# Editing a minibinder against ketosteroid isomerase

The target is ketosteroid isomerase from Bradyrhizobium.

Target sequence: MRALANRAFAWCLCAGMFTASTLTSAAPCGQTSTAEDDNKRVVTEAFHRWAAGGTSFFNDVLAENVVWRIKGSSPAAGEFEGREAFLERAVRPFAARLSTPVRPTAVRVFADGDHVIAHWEGSGVARDGRGYSNSYAWIFRMHDGKATEVTAYLDLAPYEDVLRRIPAPQQ

Starting binder: DEPDPYVIDYAPMLLRQAFRRLIAVIRAGDSPESRRRIRLLLAEIAAIQASSPAFRRFMRRLLQ

Here is the predicted structure of the unmutated complex.
Amino acid sequence: MRALANRAFAWCLCAGMFTASTLTSAAPCGQTSTAEDDNKRVVTEAFHRWAAGGTSFFNDVLAENVVWRIKGSSPAAGEFEGREAFLERAVRPFAARLSTPVRPTAVRVFADGDHVIAHWEGSGVARDGRGYSNSYAWIFRMHDGKATEVTAYLDLAPYEDVLRRIPAPQQ
Amino acid sequence: DEPDPYVIDYAPMLLRQAFRRLIAVIRAGDSPESRRRIRLLLAEIAAIQASSPAFRRFMRRLLQ
């Protein structure tokens, strides 16, 4: 009722508050594509859990054999084959430089067939006490409820600034 | 400059959580550790605000 009421209620309220003919003539949520709506829901709910403090986004959304591509022309750009390789080589090294982990502050999610686009804003704090914020566009290709390919765009300038400014953790 | 109806905005929840922690740290008393935690919480709040399109839109309207 609480958090779900903000978004789902707005959709249902428009359909449910009109006359019977308006209720019957309103476009039902999800009728145009069941798989497409499921893909959008999987990604949207994972973002919601992440924003609320969850730590399982990549395990919830990514197939074990995913290919993750960070686009750009800087050293942080590259291709990672496999969910564990992506977590180990990209996610954990960056997260280890933060005192407050990145969390989504806003997201827009669009789906078209087996593709989902999440355009989202994130924020955190680096271990030197400076704020980090970024804007991301992640394009997921979905298969059986998991992403098998992701193309990731972000501003690599502030991302690489954190990597350069904060040393890797020592053993 | 219109609100984007597709945006799911987490900033109010995140700001509420950060302000609660800030108040708790202040009430626990002054120490080198509490001053460090306060600086980190203030940086977190600023980062949330900087990454919030709704907050930036609100500030533009307020400052006009």

All structures and outcomes here are computed predictions, with nothing measured in the lab.

## 1. Positions 7 and 49

What happens if the binder changes valine 7 to asparagine and glutamine 49 to lysine? The predicted effect is positive, and this becomes the parent sequence. Loop residue Asn7 rests against the target's Arg108, as valine did, while position 49, in helix 2, has no lasting contact either way. Binder Tyr6 gains packing against target Lys40 and Thr44 and a backbone hydrogen bond with Val109, although binder Asp4 loses its salt bridge to Arg108. Neither edit can be credited alone.

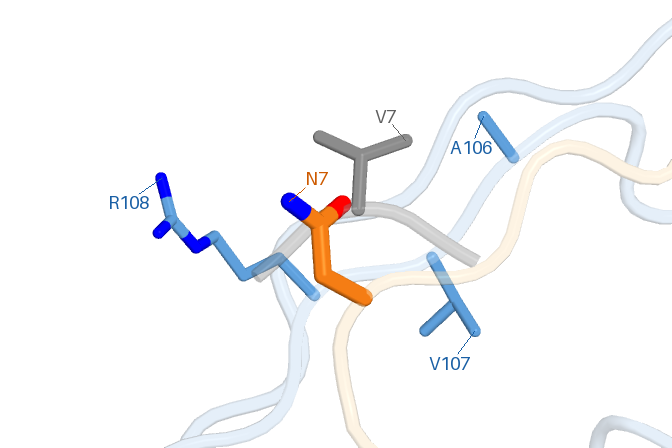
Valine 7 to asparagine near target Ala106, Val107 and Arg108, with the old side chain gray, the new one orange and the target blue. Here and below, any dashes link polar atoms that lie close in one sampled model; only those that persist from model to model count as bonds in the text.

## 2. Position 35

Does arginine 35 to glutamine, in helix 2, make a difference? Its predicted effect is neutral, so the parent sequence stays. Neither side chain steadily touches the target, and binder Met13 loses contact with target Ala52 at no apparent cost.

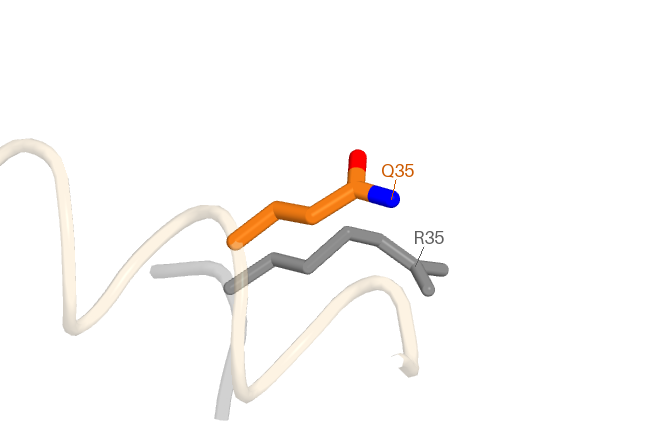
Arginine 35 to glutamine, with no target residue near enough to draw.

## 3. Position 43

How does alanine 43 to histidine fare, further along that helix? The predicted effect is negative, and alanine stays. Histidine keeps alanine's contact with target Val125 and adds a hydrogen bond to the backbone of Gly129. However, binder Ile8 is not the issue: it is binder Ile48 and Pro53 that lose their packing on target Thr105 and Glu121, respectively. The larger ring may shift how the helix sits.

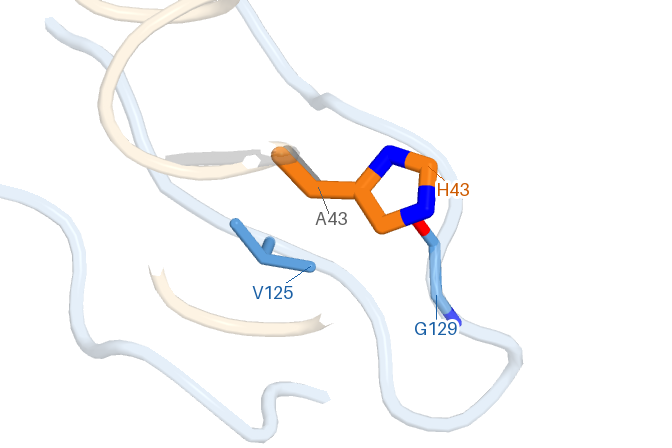
Alanine 43 to histidine beside target Val125 and Gly129.

## 4. Position 6

What about tyrosine 6 to aspartate, in the binder's opening loop? This edit has a negative predicted effect and is dropped. Aspartate forms a salt bridge with target Lys40, but gives up tyrosine's packing on Lys40 and Thr44 and its backbone hydrogen bond with Val109. The charge pair apparently cannot repay those losses.

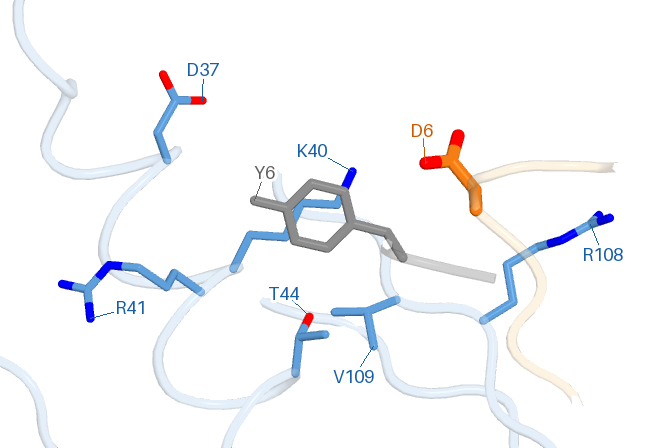
Tyrosine 6 to aspartate, with target residues including Lys40, Thr44 and Val109.

## 5. Position 7

What does asparagine 7 to glutamate do next door? Here the predicted effect is positive, and Glu7 joins Lys49 in the parent sequence. Where asparagine simply lay against target Arg108, glutamate forms a salt bridge, and binder Asp4 regains its own. Binder Tyr6 trades its contacts with target Lys40, Thr44 and Val109 for Phe110. Matching the arginine's positive charge is the likely benefit.

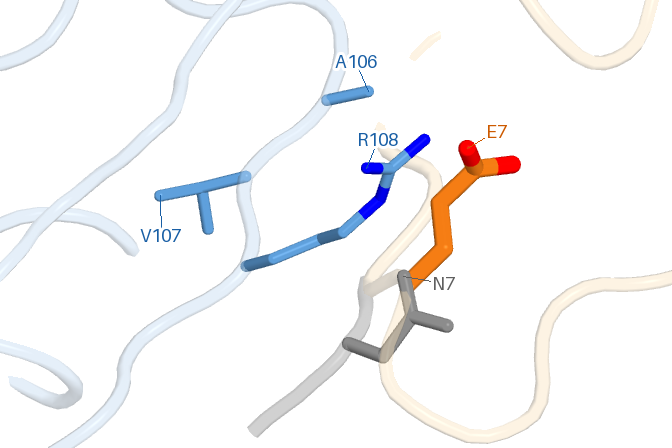
Asparagine 7 to glutamate beside target Ala106, Val107 and Arg108.

## 6. Position 10

What follows from tyrosine 10 to phenylalanine, in helix 1? The prediction hardly moves, and tyrosine is retained. Removing the hydroxyl removes a hydrogen bond to the backbone of target His48. The ring still nestles among His48, Ala51 and Pro104 through Val107, now touching Phe47 too, and the backbone bond to Thr105 survives. The ring seems to matter more than its hydroxyl.

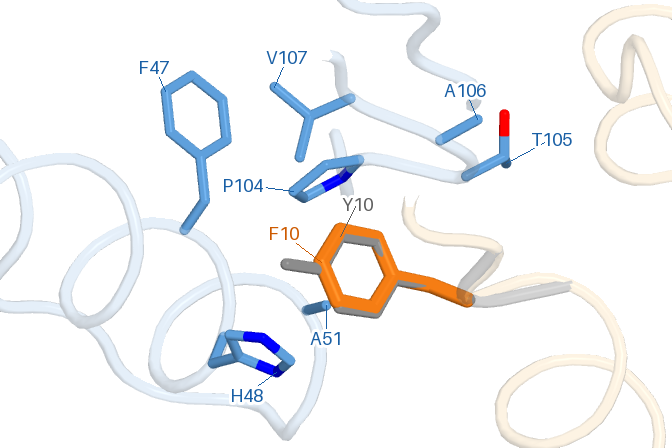
Tyrosine 10 to phenylalanine among target Phe47, His48, Ala51 and Pro104 through Val107.

## 7. Position 51

And serine 51 to alanine, in helix 2? The predicted effect is neutral, leaving the parent sequence unchanged. Serine's side-chain hydrogen bond to target Thr105 gives way to packing on that residue, while the backbone hydrogen bond holds. This hydroxyl also looks dispensable.

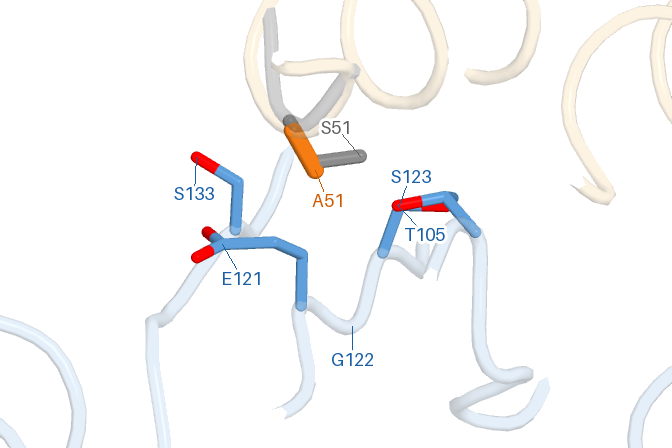
Serine 51 to alanine near target Thr105, Glu121 through Ser123, and Ser133.

## 8. Positions 4 and 10

What comes of pairing aspartate 4 to glutamine with tyrosine 10 to methionine? The predicted effect is strongly negative, and both edits are discarded. In the parent sequence, Asp4 pairs with target Arg108, and Tyr10 lies between the target's His48 helix and Thr105 strand. The variant cannot be placed reliably on the target, so its contacts are unknown. Losing the aromatic ring is a plausible cause, but this trial does not separate the edits.

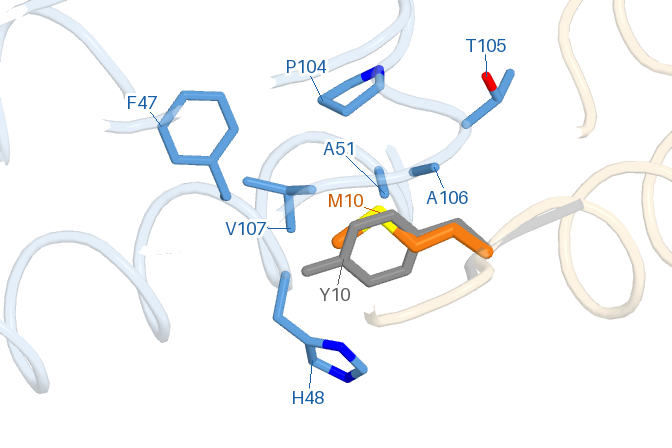
Tyrosine 10 to methionine among target Phe47, His48, Ala51 and Pro104 through Val107.

## 9. Position 4

How does the loop take aspartate 4 to tryptophan? With a neutral predicted effect, the edit is not carried forward. Tryptophan loses the salt bridge but still lies against target Arg108 and also reaches His119, while binder Glu7 adds packing on Arg108. The charge at position 4 appears replaceable, at least when new packing comes in exchange.

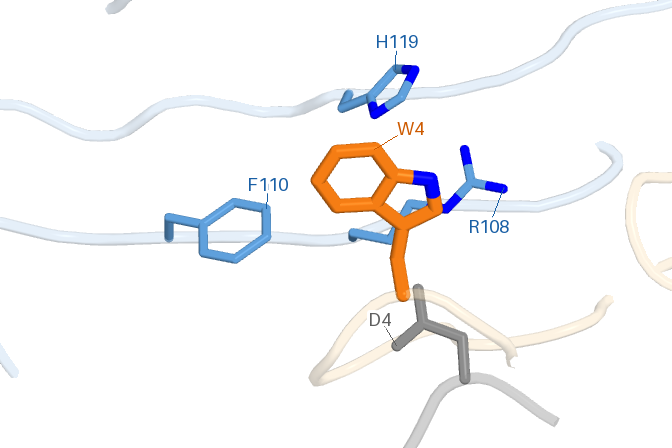
Aspartate 4 to tryptophan beside target Arg108, Phe110 and His119.

## 10. Position 7

What if the edit is glutamate 7 to arginine? A large negative effect is predicted, so glutamate stays. Arginine touches target Ala106 and Arg108 and forms a salt bridge with Glu121, but it puts a positive charge beside Arg108, where an acid used to pair. Binder Pro53 leaves target Ala106 and Glu121, and binder Ser51 swaps its backbone hydrogen bond to Thr105 for packing. Turning attraction into repulsion probably outweighs the new bridge.

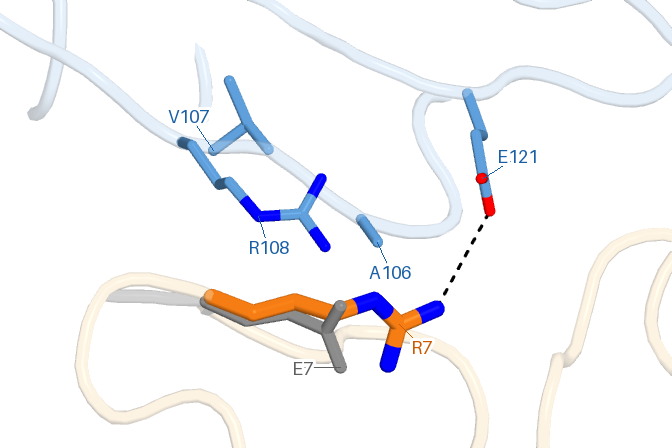
Glutamate 7 to arginine near target Ala106, Val107, Arg108 and Glu121.

## 11. Position 47

Where does alanine 47 to tyrosine, in helix 2, lead? Its predicted effect is negative, and it is set aside. Alanine only grazes target Ser123, Gly124 and Gly131 through Ser133, whereas tyrosine presses against Gly131 and Tyr132. These contacts do not explain the decline, though the site may suit a small residue.

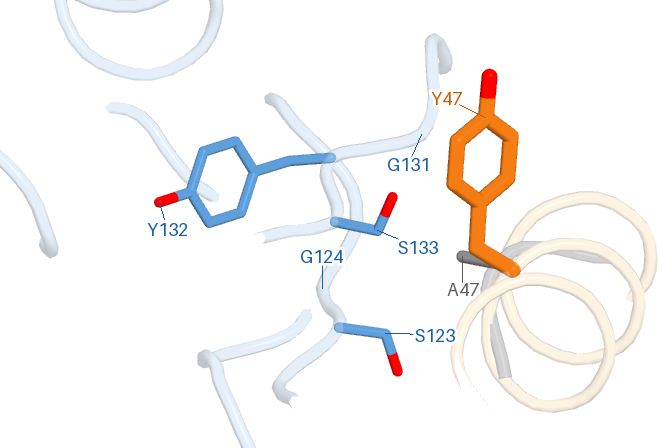
Alanine 47 to tyrosine facing target Ser123, Gly124 and Gly131 through Ser133.

## 12. Positions 10 and 13

How does helix 1 respond to tyrosine 10 to proline together with methionine 13 to arginine? The predicted effect is sharply negative, and neither is kept. The parent sequence has Tyr10 bonded to the backbone of target Thr105 and Met13 against target Ala51 and Ala52; the variant yields no trustworthy arrangement. Proline lacks both an aromatic ring and a backbone amide hydrogen, and arginine brings charge to a nonpolar patch. Either could be responsible.

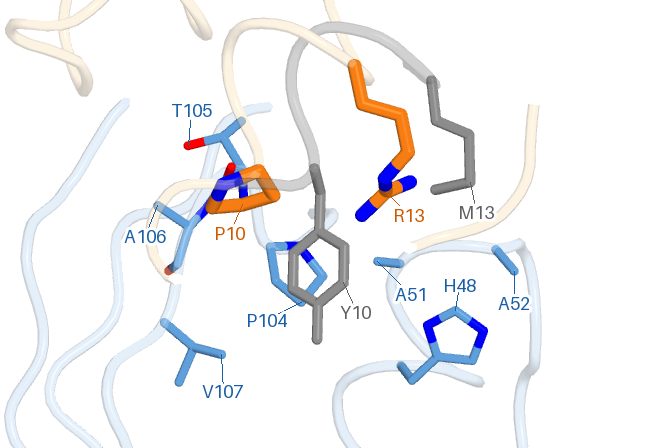
Tyrosine 10 to proline and methionine 13 to arginine, laid onto the parent sequence's pose near target His48, Ala51, Ala52 and Thr105.

## 13. Position 58

Does phenylalanine 58 to leucine, in helix 3, change the picture? The predicted effect is negligible, and phenylalanine remains. That fits a position where neither residue keeps contact with the target.

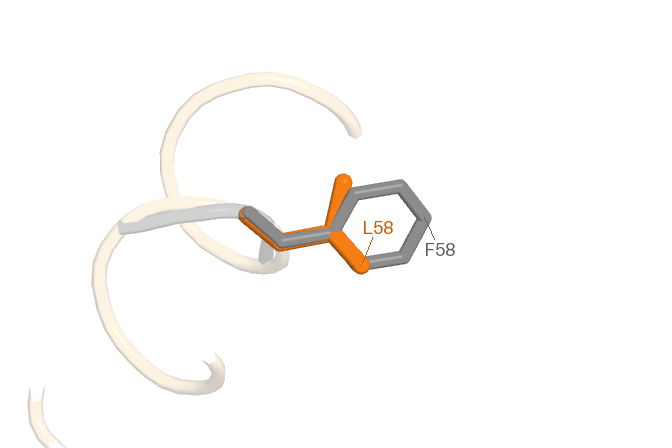
Phenylalanine 58 to leucine, with no target residue within drawing range.

## 14. Positions 6 and 7

What do tyrosine 6 to isoleucine and glutamate 7 to phenylalanine do together? Their predicted effect is strongly negative, so the parent sequence stands. Position 6 moves from target Phe110 to Lys40 and Thr44, with a backbone bond to Val109. Phe7 lies against target Ala106 and Arg108, but the salt bridges from binder positions 4 and 7 disappear. Leaving Arg108 without an acidic partner may contribute, although neither edit is tested alone.

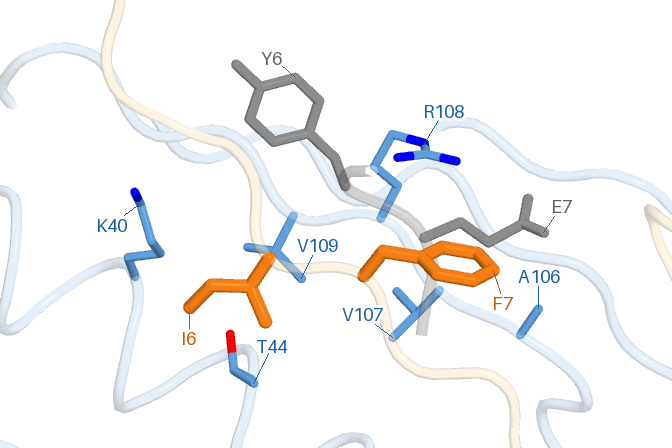
Tyrosine 6 to isoleucine and glutamate 7 to phenylalanine, with the old binder laid onto the new pose near target Lys40, Thr44, Arg108 and Val109.

## 15. Position 9

What would you expect from aspartate 9 to glutamine, just before helix 1? The predicted effect is negative and large, and aspartate is kept. Asp9 merely brushes target Thr105, yet the variant has no dependable placement. The contacts offer no explanation. Aspartate often caps the start of a helix, so it may support the binder's own shape.

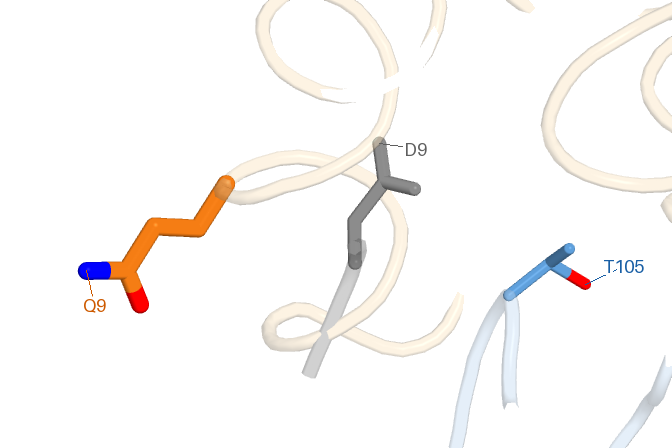
Aspartate 9 to glutamine, laid onto the parent sequence's pose beside target Thr105.

## 16. Position 44

How does glutamate 44 to histidine play out in helix 2? The predicted effect is neutral, and the edit is not adopted. Histidine keeps glutamate's contact with target Thr100 and adds Val125, while binder Ser51 loses its backbone hydrogen bond to target Thr105. These changes may be minor or may cancel.

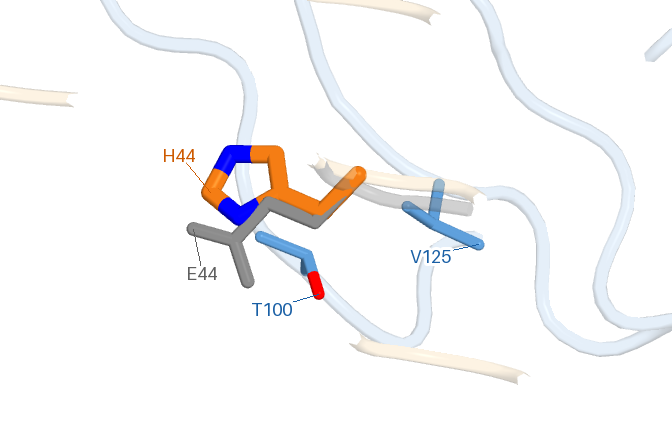
Glutamate 44 to histidine beside target Thr100 and Val125.

## What the predictions favor

The best design comes from trial 5. It differs from the start by valine 7 to glutamate and glutamine 49 to lysine, with a strongly positive predicted effect overall and a confidently modelled interface.

Final binder: DEPDPYEIDYAPMLLRQAFRRLIAVIRAGDSPESRRRIRLLLAEIAAIKASSPAFRRFMRRLLQ

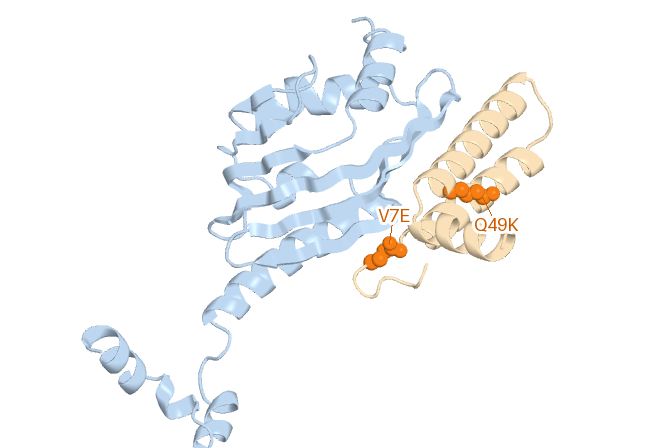
The final complex, with the target pale blue, the binder pale orange and the changed side chains, Glu7 and Lys49, as orange spheres.

The predictions favor a binder whose Ile8, Tyr10 and Ala11 make backbone hydrogen bonds with the target strand at Val107 and Thr105. Along that stretch, they favor glutamate at position 7 facing target Arg108, aspartate at 9, and probably an aromatic ring at 10, where tyrosine and phenylalanine serve about equally. Binder Tyr6, Met13 and Leu14 add packing around it. In helix 2, alanine is preferred to the larger residues tried at 43 and 47, while positions 44 and 51, like loop position 4, allow some change. The separate value of Lys49 is unknown.

The predictions argue against a positive charge at binder position 7, aspartate at 6 and glutamine at 9, and they suggest caution about removing the aromatic ring at 10.